The surface in question is on the pyruvate carboxyltransferase domain of 2-isopropylmalate synthase from Xylella fastidiosa. It takes in a helical stretch near the start of the domain, the loops beside it, and a few segments from much later in the chain. The binder is a nanobody of 120 residues.

Target sequence: IRIFDTTLRDGEQSPGCSMPAQQKLVMARALDALGVDIIETGFPASSQSDYEAMTLIARELRRPTLAVLSRCLQADIETSARALESATKPRLHVFLSTSPLHREHKLRMSKEQVLESVHKHVSLSRTLIDDVEFSAEDATRTEEDFLIEVTRVAIAAGATTINLPDTVGFSTPEEIRNMFTRVIANVEGANKVIFSAHCHDDLGLAVANSLAAIEGGARQIECTINGIGERAGNCALEELTMVLKVRNAFYNIDTSIHTSRIV

Starting nanobody: QVQLVESGGALVQPGGSLRLSCAASGFTIRGYMISWYRQAPGKEREWVAAIIAAFDITSYEDSVKGRFTISRDDARNTVYLQMNSLKPEDTAVYYCARNVFEGGRFTNYWGQGTQVTVSS

Folding the sequences together gives this model.
Amino acid sequence: IRIFDTTLRDGEQSPGCSMPAQQKLVMARALDALGVDIIETGFPASSQSDYEAMTLIARELRRPTLAVLSRCLQADIETSARALESATKPRLHVFLSTSPLHREHKLRMSKEQVLESVHKHVSLSRTLIDDVEFSAEDATRTEEDFLIEVTRVAIAAGATTINLPDTVGFSTPEEIRNMFTRVIANVEGANKVIFSAHCHDDLGLAVANSLAAIEGGARQIECTINGIGERAGNCALEELTMVLKVRNAFYNIDTSIHTSRIV
Amino acid sequence: QVQLVESGGALVQPGGSLRLSCAASGFTIRGYMISWYRQAPGKEREWVAAIIAAFDITSYEDSVKGRFTISRDDARNTVYLQMNSLKPEDTAVYYCARNVFEGGRFTNYWGQGTQVTVSS
Repeated sequence: IRIFDTTLRDGEQSPGCSMPAQQKLVMARALDALGVDIIETGFPASSQSDYEAMTLIARELRRPTLAVLSRCLQADIETSARALESATKPRLHVFLSTSPLHREHKLRMSKEQVLESVHKHVSLSRTLIDDVEFSAEDATRTEEDFLIEVTRVAIAAGATTINLPDTVGFSTPEEIRNMFTRVIANVEGANKVIFSAHCHDDLGLAVANSLAAIEGGARQIECTINGIGERAGNCALEELTMVLKVRNAFYNIDTSIHTSRIV
Repeated sequence: QVQLVESGGALVQPGGSLRLSCAASGFTIRGYMISWYRQAPGKEREWVAAIIAAFDITSYEDSVKGRFTISRDDARNTVYLQMNSLKPEDTAVYYCARNVFEGGRFTNYWGQGTQVTVSS
């Protein structure tokens, strides 16, 4: 299982609370020492600070995959690729909303326009970086047949990881497991990519939902570590990894996390 | 009841040395990132150095690298900043801070500061 940590990106959500590049580097080195597989460092197109932080981290860390988030916009993707220029293991992480509410009110795009944008921007990303993750934002509120179609298009365009998030955090474990099982079963090429889950903790279910995603076929989990031992608004990395360790006989899945450094 | 108390600020000649202390209470420093910041008169507060004790990881702002060393004493729950080869431009109020990510937000818990003056 791949542990994808988003702490450095999520920490930029409050105005006036931005983390300087050097402080992001300190946290990135701690996440690396913990054994995290993928570190998402920021959103470079939205912030010069995130761009600077990514550049600094890329020069210093060699072991983990370093990811940056990007909208499905050509200029944003190109900026993100430049931020990853010095990274040993770069990943572009592109996203687009797929739910009917977001299509109608946020994007003002038809289903066909969403599919065209996904194909275009995943394809562009793949010309720049070999490791491309696509996220279907608000996946749990997206029509199943459309989610399958978007996933198929993203894989055909060259995505190497498909993330199906529960953006609002209202899903039950059974719903999450079923979503992954059904999408993976109905998408040609699903066995050639890694499926990823990103579960919010609005109902206190983020860890349980992430475990359900693993049961449904997800092999990457996006999570955060918050104040070392503090609860996050996302799946808590430390809780997930301890469940997998303590219940290894049940799950039969390992991580690269050095759990002695958490507890 | 989180509390950080800085001490050790003084007047020193250029080229001198000084050691600042940040005594923490209400939490264990080993579990957090602790940073030093400084603020010169009329300027914005700037980051100087950080330590994450649990991982033995330190980092420094470029202008102090090689001159300043951040360290800790877990038994005394205290973080230190050893400042060598001090320059007039190092004159500032020095603050320590607990840097925390909570609920998707980055926040700081600040001490009250200690004055360092480097006079020619």

Nobody has measured binding here, and every structure and effect described comes from a prediction model. Residues are numbered sequentially along each chain, without an antibody numbering scheme. All substitutions are in the nanobody, and each mutant is built on the running best and compared with it. At first that is the starting design, which the model cannot place on the target with confidence.

G103N, in CDR3, leaves predicted affinity about where it is. Asparagine adds a small polar side chain and restricts the backbone more than glycine does, but neither version has a reliable placement, so there are no contacts to compare. The starting design stays the running best.

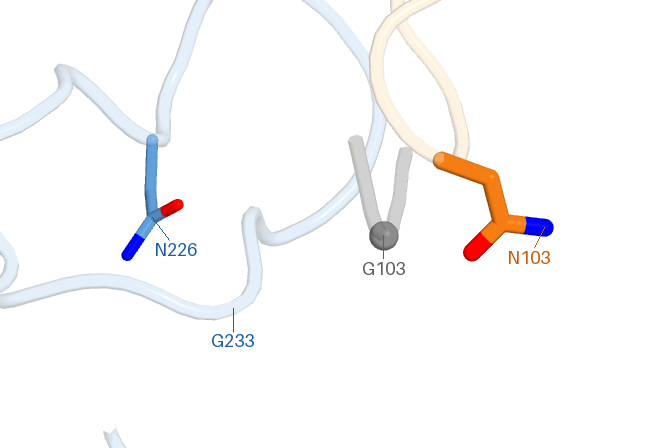
G103N is shown with target N226 and G233, with the old side chain in gray, the new one in orange and the target residues in blue. Here and below, any dashes link polar atoms that lie close in one sampled model; the text goes by what most predictions agree on, which may be fewer bonds.

Combining I29V in CDR1, I52F in CDR2 and G103N in CDR3 increases predicted affinity. The nanobody now takes up a defined position, with its F52 lying against V26, M27 and A30 on the target helix. Those residues form a nonpolar patch that suits a broad aromatic ring. Binder V29 makes no consistent contact, and N103 only grazes target A232. That makes F52 the likeliest contributor, though this mutant cannot separate the three substitutions. All three are carried forward.

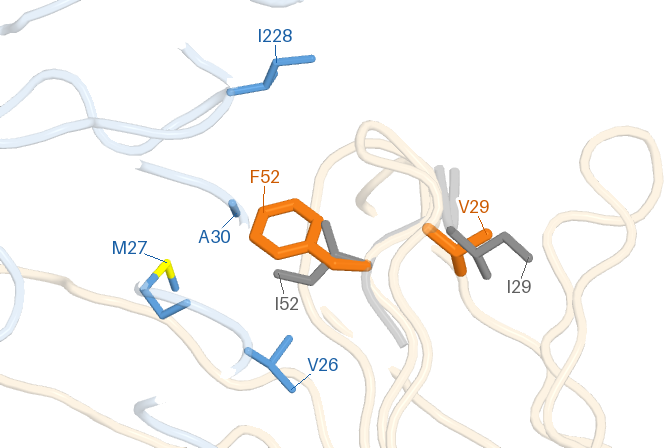
I52F and I29V are shown with target V26, M27, A30 and I228.

With N108Q in CDR3, the prediction is essentially unchanged. The asparagine brushes target C17, while the glutamine, one methylene longer, brushes target Q23. A hydrogen bond from binder Y32 to the backbone of target I228 also disappears, at no evident net cost. The substitution is not kept.

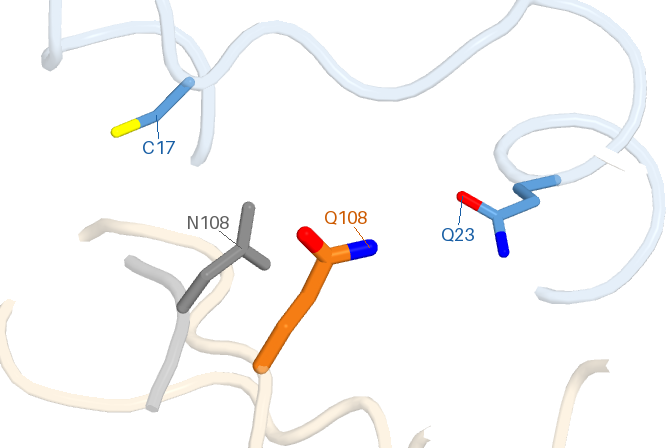
N108Q is shown with target C17 and Q23.

The mutant carrying M33H in CDR1, F55L in CDR2 and F106R in CDR3 comes out far behind in the prediction. In the running best, binder M33 rests on target Q23 and V26, binder F55 on target A30, L34 and R261, and binder F106 on target T7, G11 and M19. The mutant has no dependable placement at all. Putting a charge in the largely nonpolar site of F106 is a plausible cause, but the more polar histidine and the smaller leucine could also contribute.

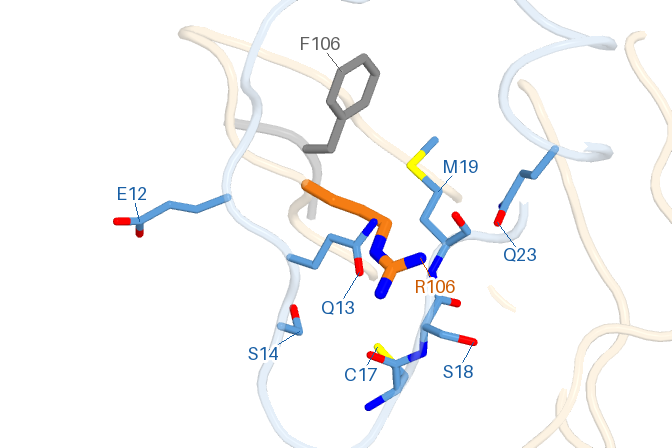
F106R is laid onto the earlier design's pose, with target residues including E12, S14, M19 and Q23.

Predicted affinity decreases when the reversions V29I and F52I are joined by N99L in CDR3. Binder position 29 still has no regular partner. I52 reaches only target V26, giving up M27 and A30, and L99 trades the asparagine's hydrogen bond to target Q23 for glancing contact with M19, Q23 and M27.

Elsewhere, binder M33 gains target M27, binder A50 gains target V26, and the backbone of binder T58 hydrogen bonds to target R29. Against that, binder Y32 loses its bond to target I228, binder I57 leaves target V26, and the salt bridge from binder R98 to target E230 breaks. Reduced coverage of the helix at position 52 is a reasonable suspect, though not an isolated one. The running best is unchanged.

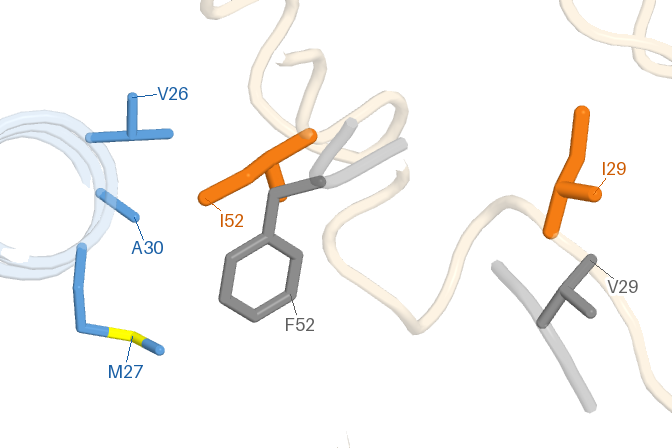
F52I and V29I are shown with target V26, M27 and A30.

Together, Y32H in CDR1, F55W and F106K are predicted to destabilize the complex severely. Before the change, binder Y32 lies against target G227 and I228 and bonds to the I228 backbone, while the two phenylalanines cover their mostly nonpolar sites. Afterward the model finds no convincing way to seat the nanobody. Histidine may be too short, tryptophan too bulky, or lysine too costly to bury, and these explanations cannot be told apart here.

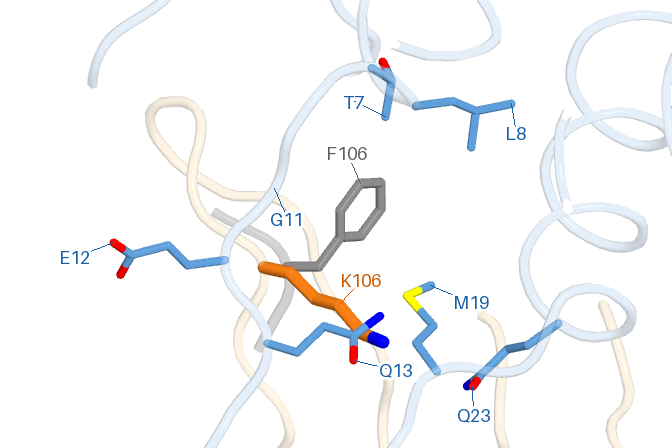
F106K is overlaid on the earlier design's pose, with target residues including T7, L8, G11 and M19.

F55E with the CDR3 substitutions F101N and N103V lowers predicted affinity sharply. Binder F101 normally sits against target T7 and T224, and N103 only skims target A232. With both F55 and F101 replaced by polar residues, the complex is no longer well defined. Losing the rings probably matters more than the valine does, and a carboxylate is a poor partner for target A30 and L34, even with R261 nearby.

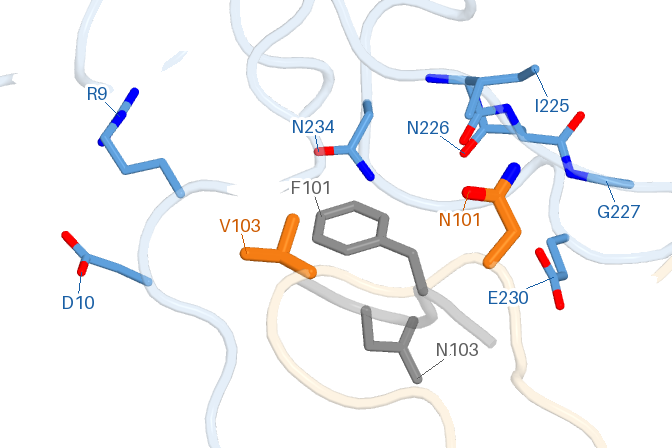
F101N and N103V are laid onto the earlier design's pose, with target residues including D10, I225, N226 and E230.

The combination of F52I, T58S in CDR2 and N99L comes out behind in the prediction. The nanobody shifts on the target, and its I52 again contacts only target V26. Binder S58 makes a backbone hydrogen bond to target R29, where the threonine has no lasting contact, and L99 settles against target M19 and Q23 in place of the old hydrogen bond. Binder M33 and F101 pick up target M27 and I228, respectively, but the binder's Y32 hydrogen bond, I57 contact with target V26 and R98 salt bridge are lost again. Both mutants with this pattern share F52I and N99L, so either could be responsible.

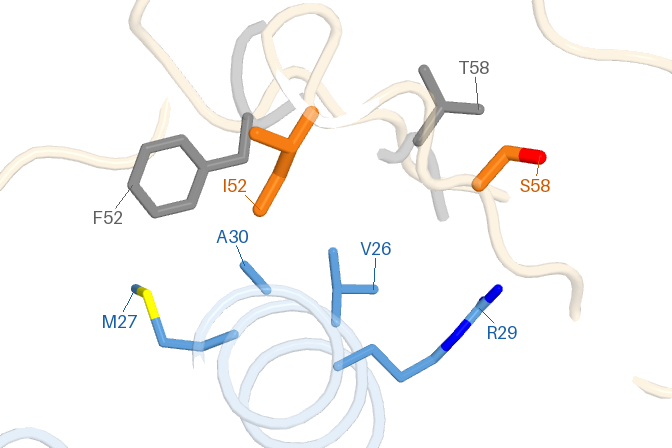
F52I and T58S are shown with target V26, M27, R29 and A30.

A large decrease in predicted affinity follows from S35R in CDR1 plus V100H and F106H in CDR3. In the running best, binder S35 hydrogen bonds to target Q23 and binder V100 leans on target E230, but the mutant's position is too uncertain to assign contacts. Arginine may not fit where a serine does, and histidine at 106 keeps a ring while offering target M19 a much more polar one.

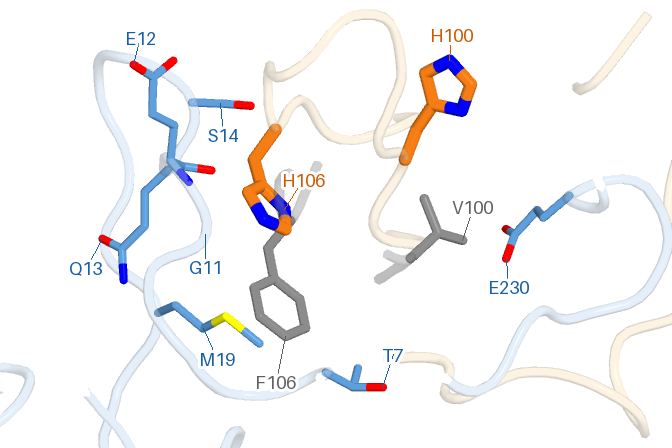
F106H and V100H are overlaid on the earlier design's pose, with target residues including T7, G11, M19 and E230.

M33Q, F101E and the CDR3 substitution R105E put the mutant far behind in the prediction, again without a trustworthy placement. They remove the nonpolar side chains of binder M33 and F101, along with an arginine that lies against target E12. CDR3 faces an acidic region containing target D10, E12 and E230, so two added glutamates may bring repulsion on top of the lost packing.

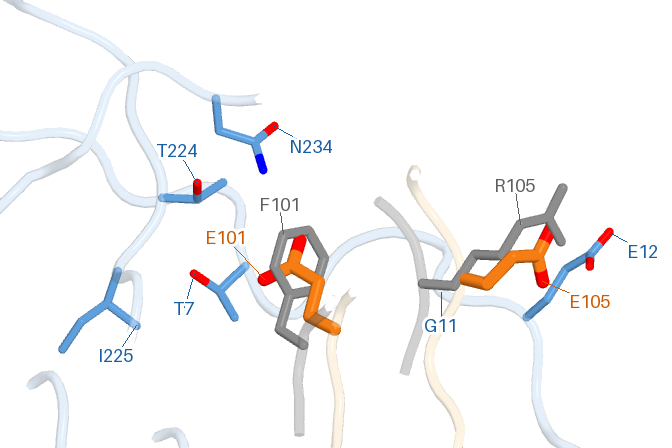
F101E and R105E are laid onto the earlier design's pose, with target residues including T7, G11, E12 and T224.

N99L, G104Q and N108Q, all in CDR3, are predicted to stabilize the complex greatly. Binder L99 gives up the hydrogen bond to target Q23 and nestles against M19 and Q23, while binder Q108 now supplies a hydrogen bond to that same glutamine. Binder Q104 rests on target G233, where the glycine only grazes D10 and G11. Binder M33 also gains target M27.

One reading is that leucine adds nonpolar contact while Q108 takes over the polar role, which would explain why N108Q does little alone. Q104 could equally account for much of the gain. The binder's Y32 hydrogen bond and R98 salt bridge vanish here too, so neither looks essential. This mutant becomes the running best.

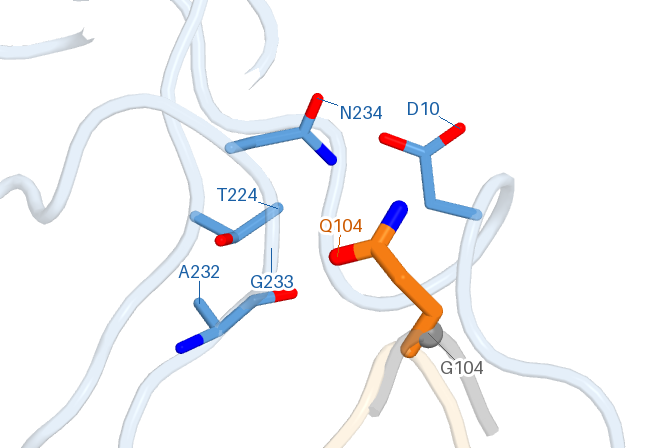
G104Q is shown with target D10, T224, A232, G233 and N234.

T58Y makes no appreciable difference to predicted affinity. The threonine has no stable contact, and even the much larger tyrosine only just reaches target R29, suggesting a position on the rim of the interface. Threonine stays.

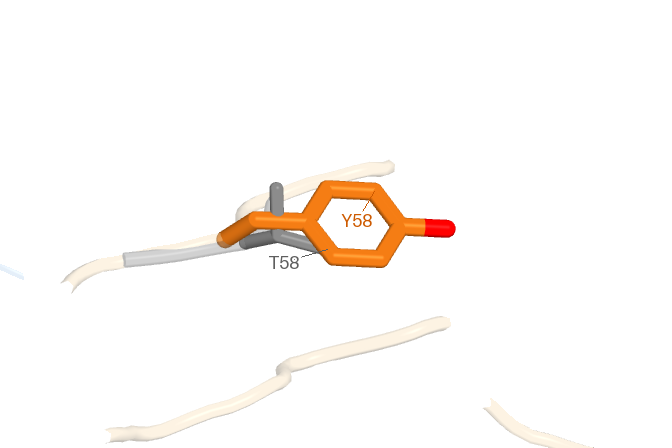
T58Y is shown with no target residue close enough to be drawn.

R105I comes out about level in the prediction. Isoleucine keeps the contact with target E12 and adds one with S14. A positive charge therefore seems dispensable here, or else the extra packing offsets its loss. The running best keeps arginine.

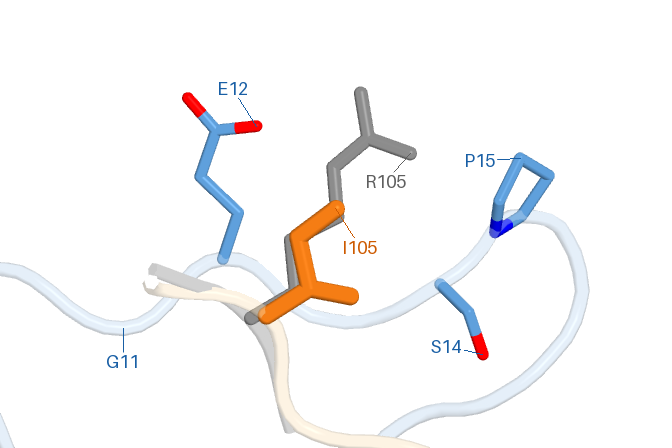
R105I is shown with target G11, E12, S14 and P15.

On its own, I57W in CDR2 causes a steep decrease in predicted affinity. The isoleucine fits against R29 and A30 of the target helix, whereas the tryptophan mutant cannot be placed with any certainty. The likely reason is that a large, rigid indole has too little room between the loop and the helix. The substitution is dropped.

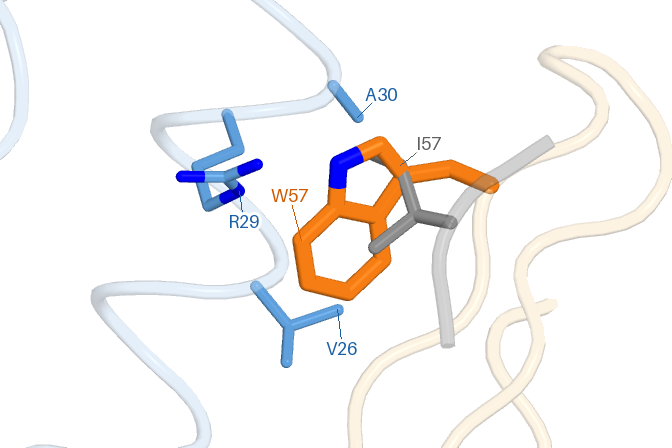
I57W is shown with target V26, R29 and A30.

With A54R, also in CDR2, predicted affinity increases. The alanine makes no persistent contact, but arginine is long enough to hydrogen bond to the backbone of target R261 and I262. Backbone carbonyls are good acceptors for a guanidinium group, which probably explains why it is favored even beside a target arginine. Binder Y32 no longer rests on target I228. A54R joins the running best.

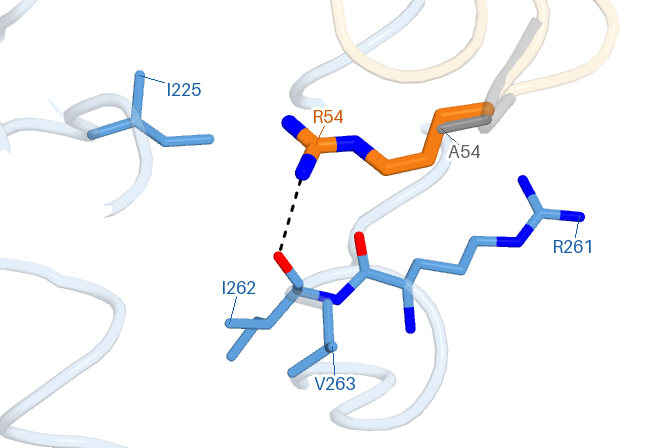
A54R is shown with target I225, R261, I262 and V263.

F52I alone is predicted to destabilize the complex strongly. Isoleucine holds on to target V26 but loses M27 and A30, and binder framework residue W47 loses its contact with target P20. This isolates the value of the phenylalanine, and it suggests that F52I also hurts the two earlier mutants containing it. F52 is retained.

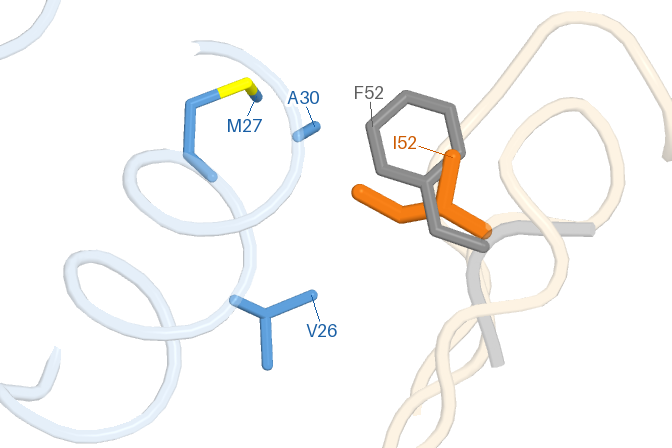
F52I is shown with target V26, M27 and A30.

The best design overall carries I29V, I52F, A54R, N99L, G103N, G104Q and N108Q. It comes out far ahead of the start in the prediction, although the model is only moderately confident of the interface.

Final nanobody: QVQLVESGGALVQPGGSLRLSCAASGFTVRGYMISWYRQAPGKEREWVAAIFARFDITSYEDSVKGRFTISRDDARNTVYLQMNSLKPEDTAVYYCARLVFENQRFTQYWGQGTQVTVSS

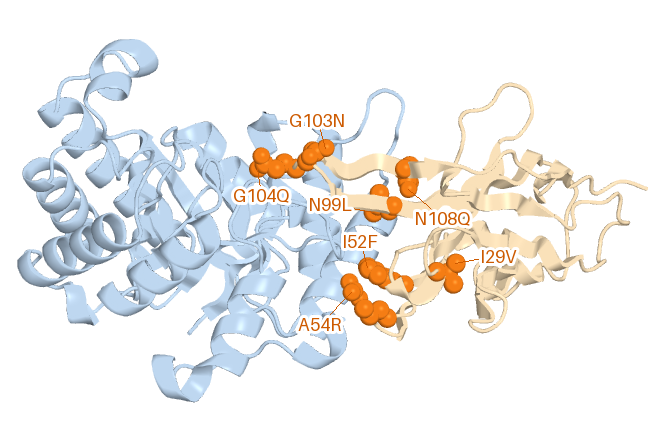
The whole final complex is shown with the target in pale blue, the binder in pale orange and the side chains that differ from the start as orange spheres.

For this target, the predictions favor close nonpolar coverage of the helix face formed by V26, M27, A30 and L34. The binder provides it with M33, F52, F55 and I57, and the clearest evidence is for phenylalanine over isoleucine at 52 and isoleucine over tryptophan at 57. Beside that patch, an arginine at binder position 54 is favored, reaching the target backbone at R261 and I262.

Target Q23 is best served in these models by hydrogen bonds from binder S35, framework Y37 and Q108, with binder L99 against it and target M19. Further along CDR3, F101 and F106 cover the area around target T7 and G11, and the F106 backbone hydrogen bonds to target E12 and S14. Binder R105 forms a salt bridge with target E12 in the final model, yet positions 105 and 58 each tolerate a very different side chain.

The predictions argue against shrinking binder position 52 or crowding 57, and possibly against adding acidic residues to CDR3, where E102 already sits near target E230. Every mutant that replaces binder F55, F101 or F106 also falls far behind in the prediction, so those rings are best kept, bearing in mind that each is only ever changed alongside other residues.